The target was the Sedlin N-terminal conserved region-containing protein of Hexamita inflata.

Target sequence: MSAQVAILSKYETFIFSAQYNNKGQPETIDPMSQLFFYSLLDEIYIKINKQKTEEVSDYLLLNFAQNNGQKIHCYLTFSQNIMFLSISEDISVSDDLIRQFFFNFHKIYSIELLNPFYRDGAPVASEALLSDVSGIIMPIVGK

Starting nanobody, numbered sequentially along the chain: DVQLVESGGGLVQPGGSLRLSCAASESLESFSTIAWYRQGPGEQRELVAVIVRQTKKVYADSVKGRFTISRDNAKNMVYLLMSNLRPEDTAVYYCNRGVSKPWGQGTQVTVSS

The two are predicted to dock like this:
Amino acid sequence: MSAQVAILSKYETFIFSAQYNNKGQPETIDPMSQLFFYSLLDEIYIKINKQKTEEVSDYLLLNFAQNNGQKIHCYLTFSQNIMFLSISEDISVSDDLIRQFFFNFHKIYSIELLNPFYRDGAPVASEALLSDVSGIIMPIVGK
Amino acid sequence: DVQLVESGGGLVQPGGSLRLSCAASESLESFSTIAWYRQGPGEQRELVAVIVRQTKKVYADSVKGRFTISRDNAKNMVYLLMSNLRPEDTAVYYCNRGVSKPWGQGTQVTVSS
Repeated sequence: MSAQVAILSKYETFIFSAQYNNKGQPETIDPMSQLFFYSLLDEIYIKINKQKTEEVSDYLLLNFAQNNGQKIHCYLTFSQNIMFLSISEDISVSDDLIRQFFFNFHKIYSIELLNPFYRDGAPVASEALLSDVSGIIMPIVGK
Repeated sequence: DVQLVESGGGLVQPGGSLRLSCAASESLESFSTIAWYRQGPGEQRELVAVIVRQTKKVYADSVKGRFTISRDNAKNMVYLLMSNLRPEDTAVYYCNRGVSKPWGQGTQVTVSS
């Protein structure tokens, strides 16, 4: 397992969870990954609150936690959802690539919300979303 | 800085029950999450259960249906009720609000016939 990706809603329910191998292909999700992401919430909110100033609008936490040889990153969106990226520490990846991942991930997710029947916070079980995220994780895990 | 102190461990037979306690030195209402972890001999510390804010409870698959996490804000206590204990549940159990915070001494649970 090379990467885990998830979106946790502001209602603390998972909208999306996926796991990718070193070829960027989806694989069976480790059932412990959601439990672990939940356990990080107190630390996330404490760190974000410390970063808040009138001049800072970004709520990006890079490599703020580690678990089982994985480096954990997250992005708190304006709508108060949390996007998680967990990457094997064996993978060398720049902060800029991680920022680009979150920008693209947020964009892909925003497109899924254009469905007029989508209920805020509901899970998104979309093959298209799984495939689109595979495309943006590939530059990170494939090298 | 808030201290969390674990207690309630002991020696128990397989199939038995035990309730662990986590006492906080300050109000638990300010915590977004509190979790129970365990570490068996020669093993890495692993998550067991998380309580998110006041009511959402999430468990590791290995303990679902056997363990129950709960909190009592009036007593500043978090509990882990363990039922149908197995030898593989033998570990030192810890409560914590996040992996970057200092760990307490933990409480030993030993499941042995």

All structures and binding effects described here were computed, and none was measured.

The first candidate changed the binder's Leu28 to Ile, at a CDR1 position with no lasting target contact. The modelled complex appeared more stable than the starting one, and the change was kept. Ile28 made no lasting contact either, so the contacts did not explain the gain.

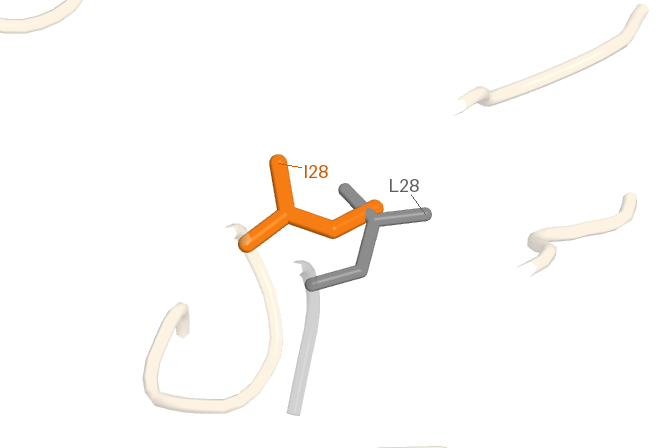
Leu28 to Ile, with no target residue near enough to draw; close-ups show old side chains in gray, new ones in orange and target residues in blue. Here and below, any dashes link polar atoms that lie close in one sampled model; only those that persist from model to model count as bonds in the text.

The next candidate combined Val52 to Arg in CDR2 with Ser100 to Gly in CDR3. Val52 had rested against the target's Glu12 and Tyr38, and Ser100 had hydrogen-bonded to its Glu43. Predicted affinity was far lower than for the best design so far. Arg52 formed salt bridges with Glu12 and Asp42 but left Tyr38, while Gly100 lost the hydrogen bond. Either loss could have outweighed the new charge pairs.

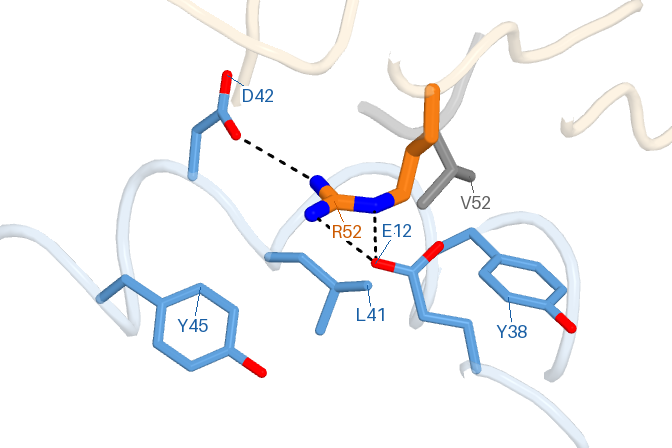
Val52 to Arg, with target Glu12, Tyr38, Leu41, Asp42 and Tyr45.

Thr33 to Arg altered a CDR1 residue that lay against the target's Leu41 and hydrogen-bonded to the backbone at Ser39 and Asp42. This variant was predicted to perform far worse. It could not be placed reliably on the target, probably because arginine was too long for a position so close to the helix backbone.

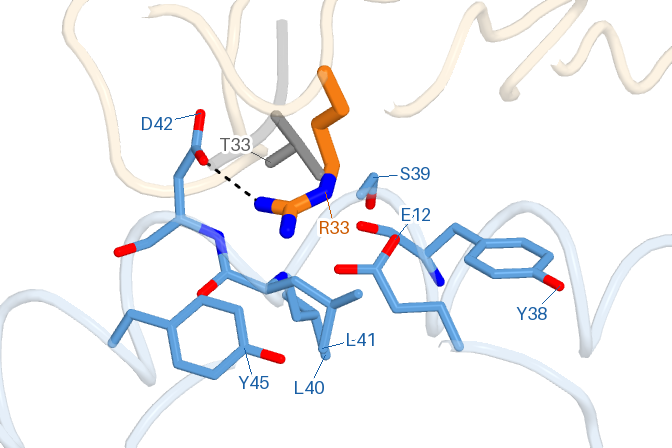
Thr33 to Arg, with target residues including Ser39, Leu41 and Asp42.

Arg53 to Lys replaced a CDR2 residue that formed a salt bridge with the target's Glu12 and leaned against Glu12 and Tyr45. Predicted binding held about steady, and Arg53 stayed. Lysine lost the packing but preserved the bridge, suggesting that charge mattered most here.

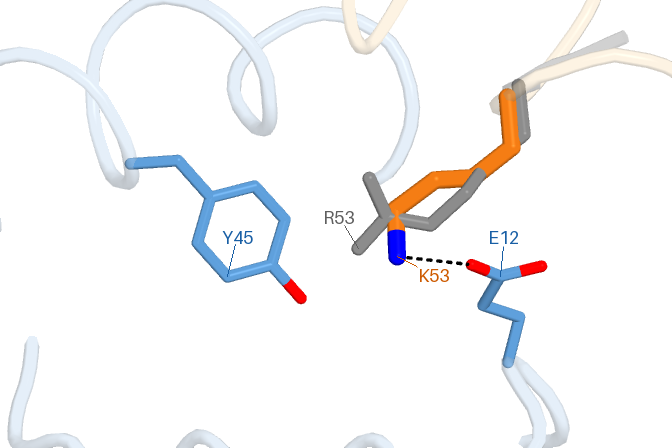
Arg53 to Lys, with target Glu12 and Tyr45.

In CDR3, Arg97 to Ala came with Lys101 to Tyr. Arg97 had formed a salt bridge with the target's Asp42, while Lys101 had no consistent partner. The pair was predicted to make the binder less potent. It docked differently, with Ala97 only grazing the target's Leu35 and Tyr101 its Met32. The missing bridge was a plausible cause, though neither change was tested alone.

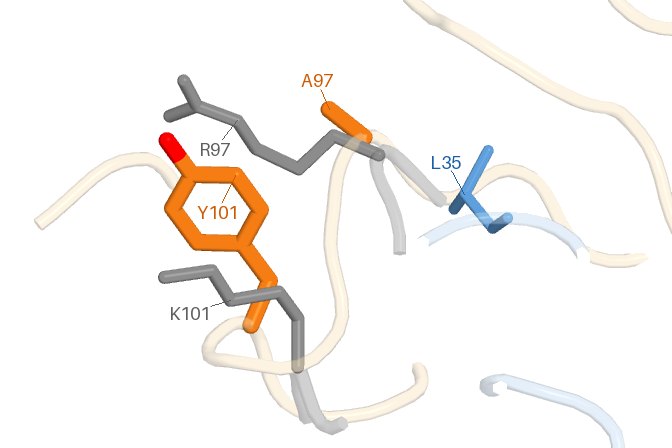
Arg97 to Ala and Lys101 to Tyr, with target Leu35 and the earlier binder superimposed on the new pose.

Arg53 to Leu returned to the residue that met the target's Glu12 and Tyr45. The computed complex appeared far less stable than that of the best design so far. No dependable binding arrangement emerged. Since lysine had been tolerated, the likely problem was losing the positive charge opposite Glu12.

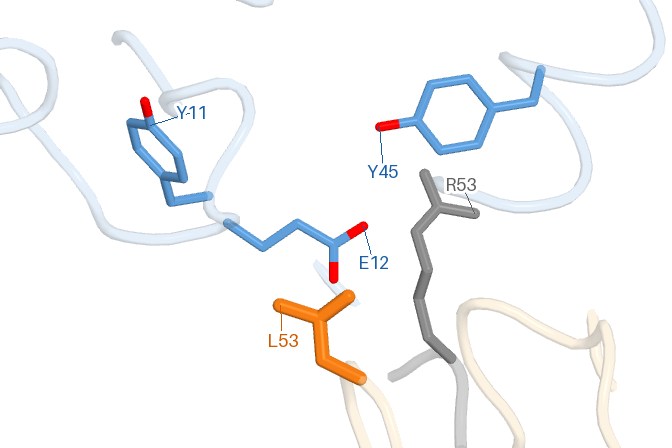
Arg53 to Leu, with target Tyr11, Glu12 and Tyr45.

Ser32 to Thr and Ile34 to Val were made together in CDR1. Ser32 had touched the target's Leu41 and Asp42, with a backbone hydrogen bond to the latter, while Ile34 had no regular contact. Predicted affinity was higher, and both changes were carried forward. Thr32 kept serine's contacts and also reached Tyr45; Val34 stayed off the target, and the binder's Val52 and Lys56 stopped packing against Glu12. Threonine's extra methyl group may have helped, but its effect could not be separated from that of Val34.

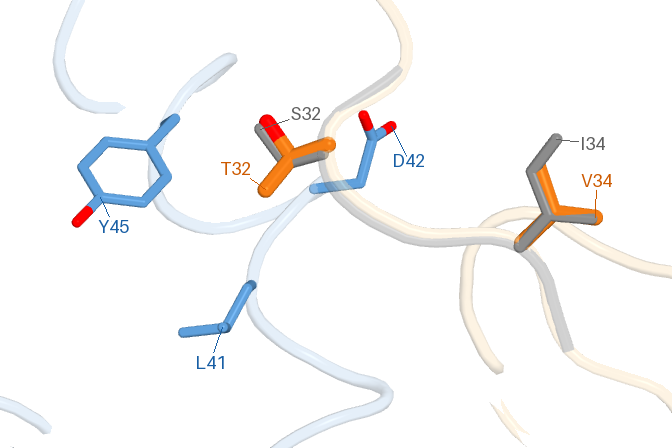
Ser32 to Thr and Ile34 to Val, with target Leu41, Asp42 and Tyr45.

Phe31 to Leu changed a CDR1 residue that only brushed the target's Asp42. The variant was predicted to perform on par with the best design so far and was not adopted. Leucine made the same faint contact, so the ring seemed to contribute little.

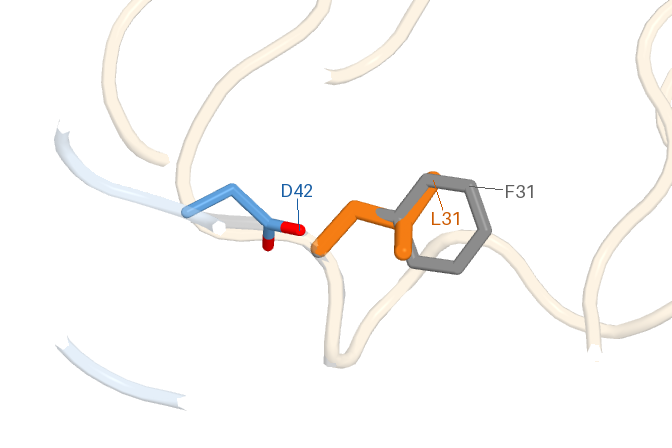
Phe31 to Leu, with target Asp42.

Another candidate joined Val50 to Ser in CDR2 with Gly98 to Tyr in CDR3. Val50 had nestled against the target's Leu35, Tyr38 and Ser39, while Gly98 had skimmed Ser39 and Glu43. Modelled binding was far looser. Ser50 left Tyr38 and scarcely reached the other two, whereas Tyr98 settled against Asp42, Glu43 and Ile46. Lost hydrophobic packing at position 50 was a likely cause, although the tyrosine may have shared responsibility.

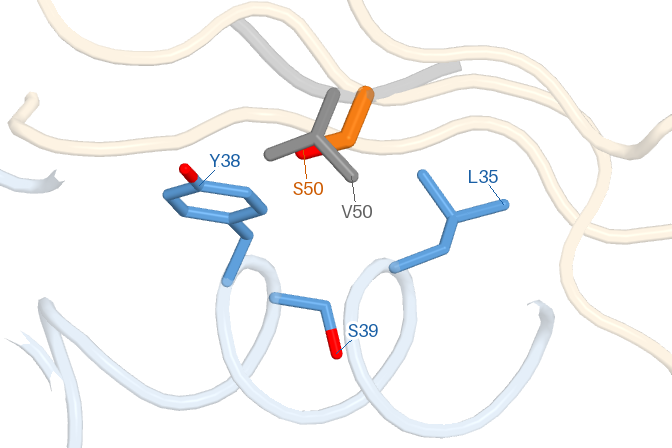
Val50 to Ser, with target Leu35, Tyr38 and Ser39.

Ser30 to Thr was then paired with Phe31 to Leu, both at CDR1 positions in slight contact with the target's Asp42. The binder was predicted to be about equally potent, and neither change was kept. Both contacts stayed slight, as would suit positions at the rim of the interface.

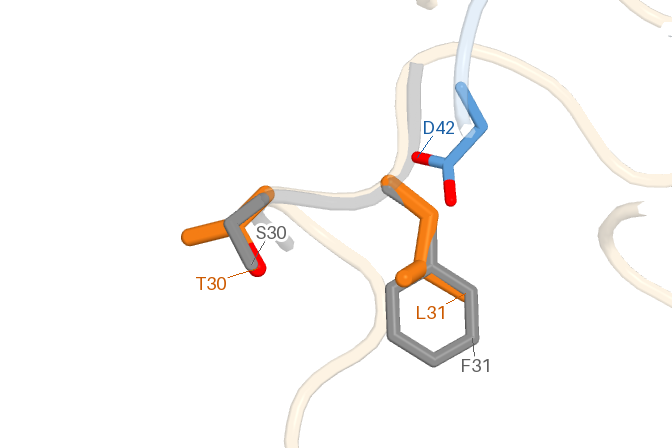
Ser30 to Thr and Phe31 to Leu, with target Asp42.

Val99 to Leu lengthened a CDR3 side chain that lightly touched the target's Phe36, Leu40, Glu43 and Gln66. The modelled complex appeared about as stable as before, so Val99 remained. Leucine sat more firmly against Phe36 and Leu40, and its backbone hydrogen-bonded to Glu43. Why this brought no clear gain was not evident from the contacts.

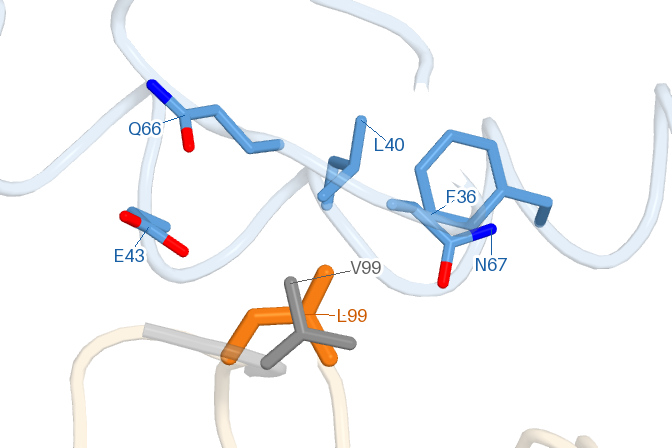
Val99 to Leu, with target Phe36, Leu40, Glu43, Gln66 and Asn67.

Gly98 to Arg added a charged side chain where glycine had skimmed the target's Ser39 and Glu43. Predicted affinity was similar, and the change was set aside. Arg98 formed a salt bridge with Glu43 and lay against Ile46, but also approached the target's Lys47 and Lys50. Repulsion from those lysines, along with the loss of the binder's Thr33 hydrogen bond to Asp42, may have cancelled the benefit.

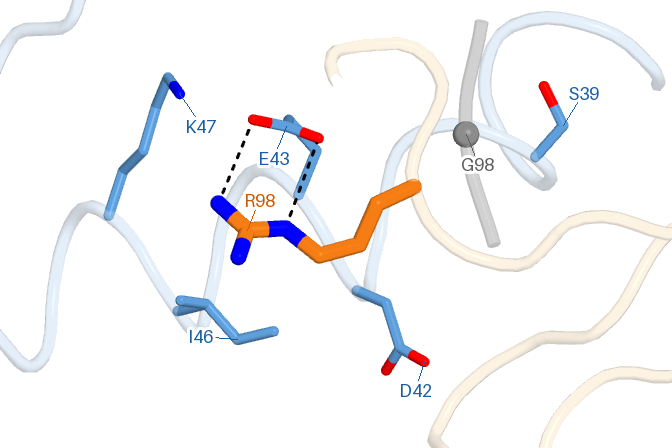
Gly98 to Arg, with target Ser39, Asp42, Glu43, Ile46 and Lys47.

Phe31 to Trp enlarged the ring that brushed the target's Asp42. This variant was predicted to perform level with the best design so far, which kept Phe31. Tryptophan reached no further into the interface, so size seemed to matter little here.

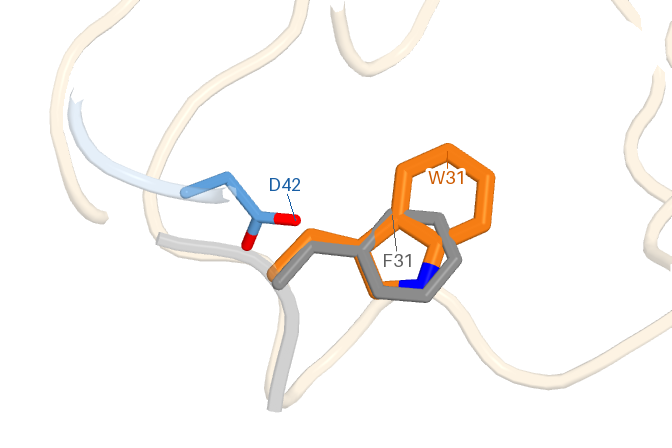
Phe31 to Trp, with target Asp42.

Thr33 to Ser removed a methyl group from the residue that touched the target's Leu41 and hydrogen-bonded to the Asp42 backbone. Predicted binding was tighter, and this became the best design so far. Ser33 gave up Leu41 but kept the hydrogen bond. Elsewhere on the binder, Val52 regained Glu12, Val99 met Asn67, and the Ser100 backbone bonded to Glu43. A smaller residue may have let the loops seat better, consistent with arginine's poor showing here.

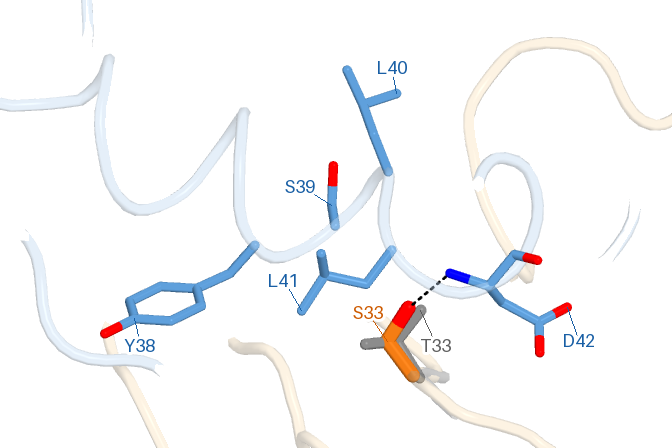
Thr33 to Ser, with target Tyr38, Ser39, Leu40, Leu41 and Asp42.

Val58 to Phe replaced a CDR2 residue lying against the target's Leu35 and Tyr38. Predicted potency was about equal, and Val58 was retained. Phe58 touched only Tyr38, while the binder's Lys56 left that tyrosine and gained a salt bridge with Glu12. These gains and losses probably balanced.

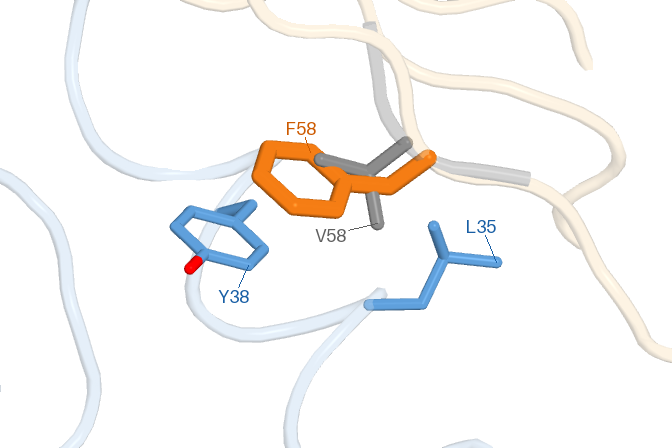
Val58 to Phe, with target Leu35 and Tyr38.

Val50 to Phe put a ring where valine met the target's Leu35, Tyr38 and Ser39. The computed complex appeared far less stable than that of the best design so far. The binder shifted, with Phe50 reaching the target's Met32 and Gln34 as well as Leu35 and Tyr38. Thr32 lost its packing against Asp42 and Tyr45, and Ser33 lost its hydrogen bond. The ring was probably too bulky for the original fit.

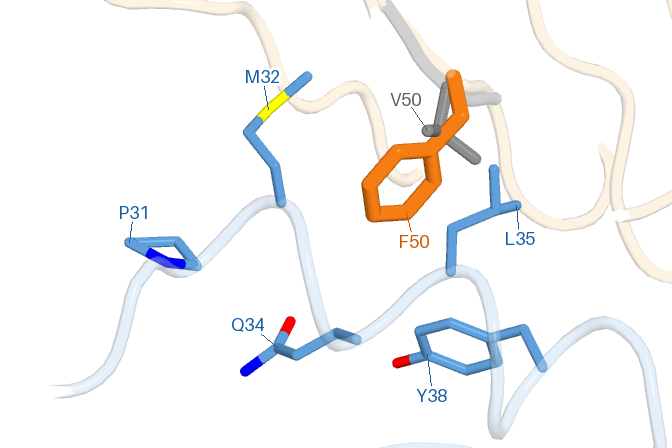
Val50 to Phe, with target Pro31, Met32, Gln34, Leu35 and Tyr38 and the earlier binder superimposed on the new pose.

The best design overall carried Leu28 to Ile, Ser32 to Thr, Thr33 to Ser and Ile34 to Val. It was predicted to bind far better than the starting nanobody, with a confidently modelled interface.

Final sequence: DVQLVESGGGLVQPGGSLRLSCAASESIESFTSVAWYRQGPGEQRELVAVIVRQTKKVYADSVKGRFTISRDNAKNMVYLLMSNLRPEDTAVYYCNRGVSKPWGQGTQVTVSS

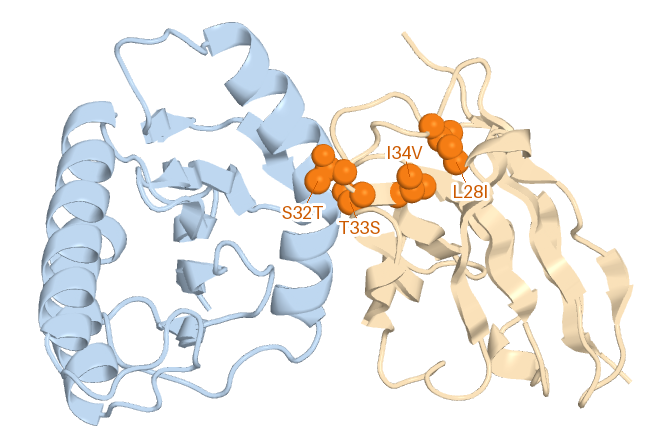
The final complex, with the target in pale blue, the binder in pale orange and the changed side chains as orange spheres.

The predictions favored a binder that covered the target's helical surface around Leu35, Phe36, Tyr38 and Ser39 with aliphatic side chains: framework Leu47 and CDR2 Val50, Val52 and Val58. Position 50 did best as valine, although position 58 accepted a ring. Against the target's acidic residues, they favored arginine or lysine at binder position 53 for Glu12. Designs retaining Arg97 for Asp42 and Ser100 for Glu43 also fared better, though those positions were changed only in pairs. Near Asp42, small hydroxyl-bearing residues suited the binder, with threonine at 32 and serine at 33.

The predictions argued against bulk at binder positions 33 and 50 and against removing the charge at 53. The changes tried at 30, 31 and 99 offered little, and extra salt bridges from 52 or 98 came with no net gain.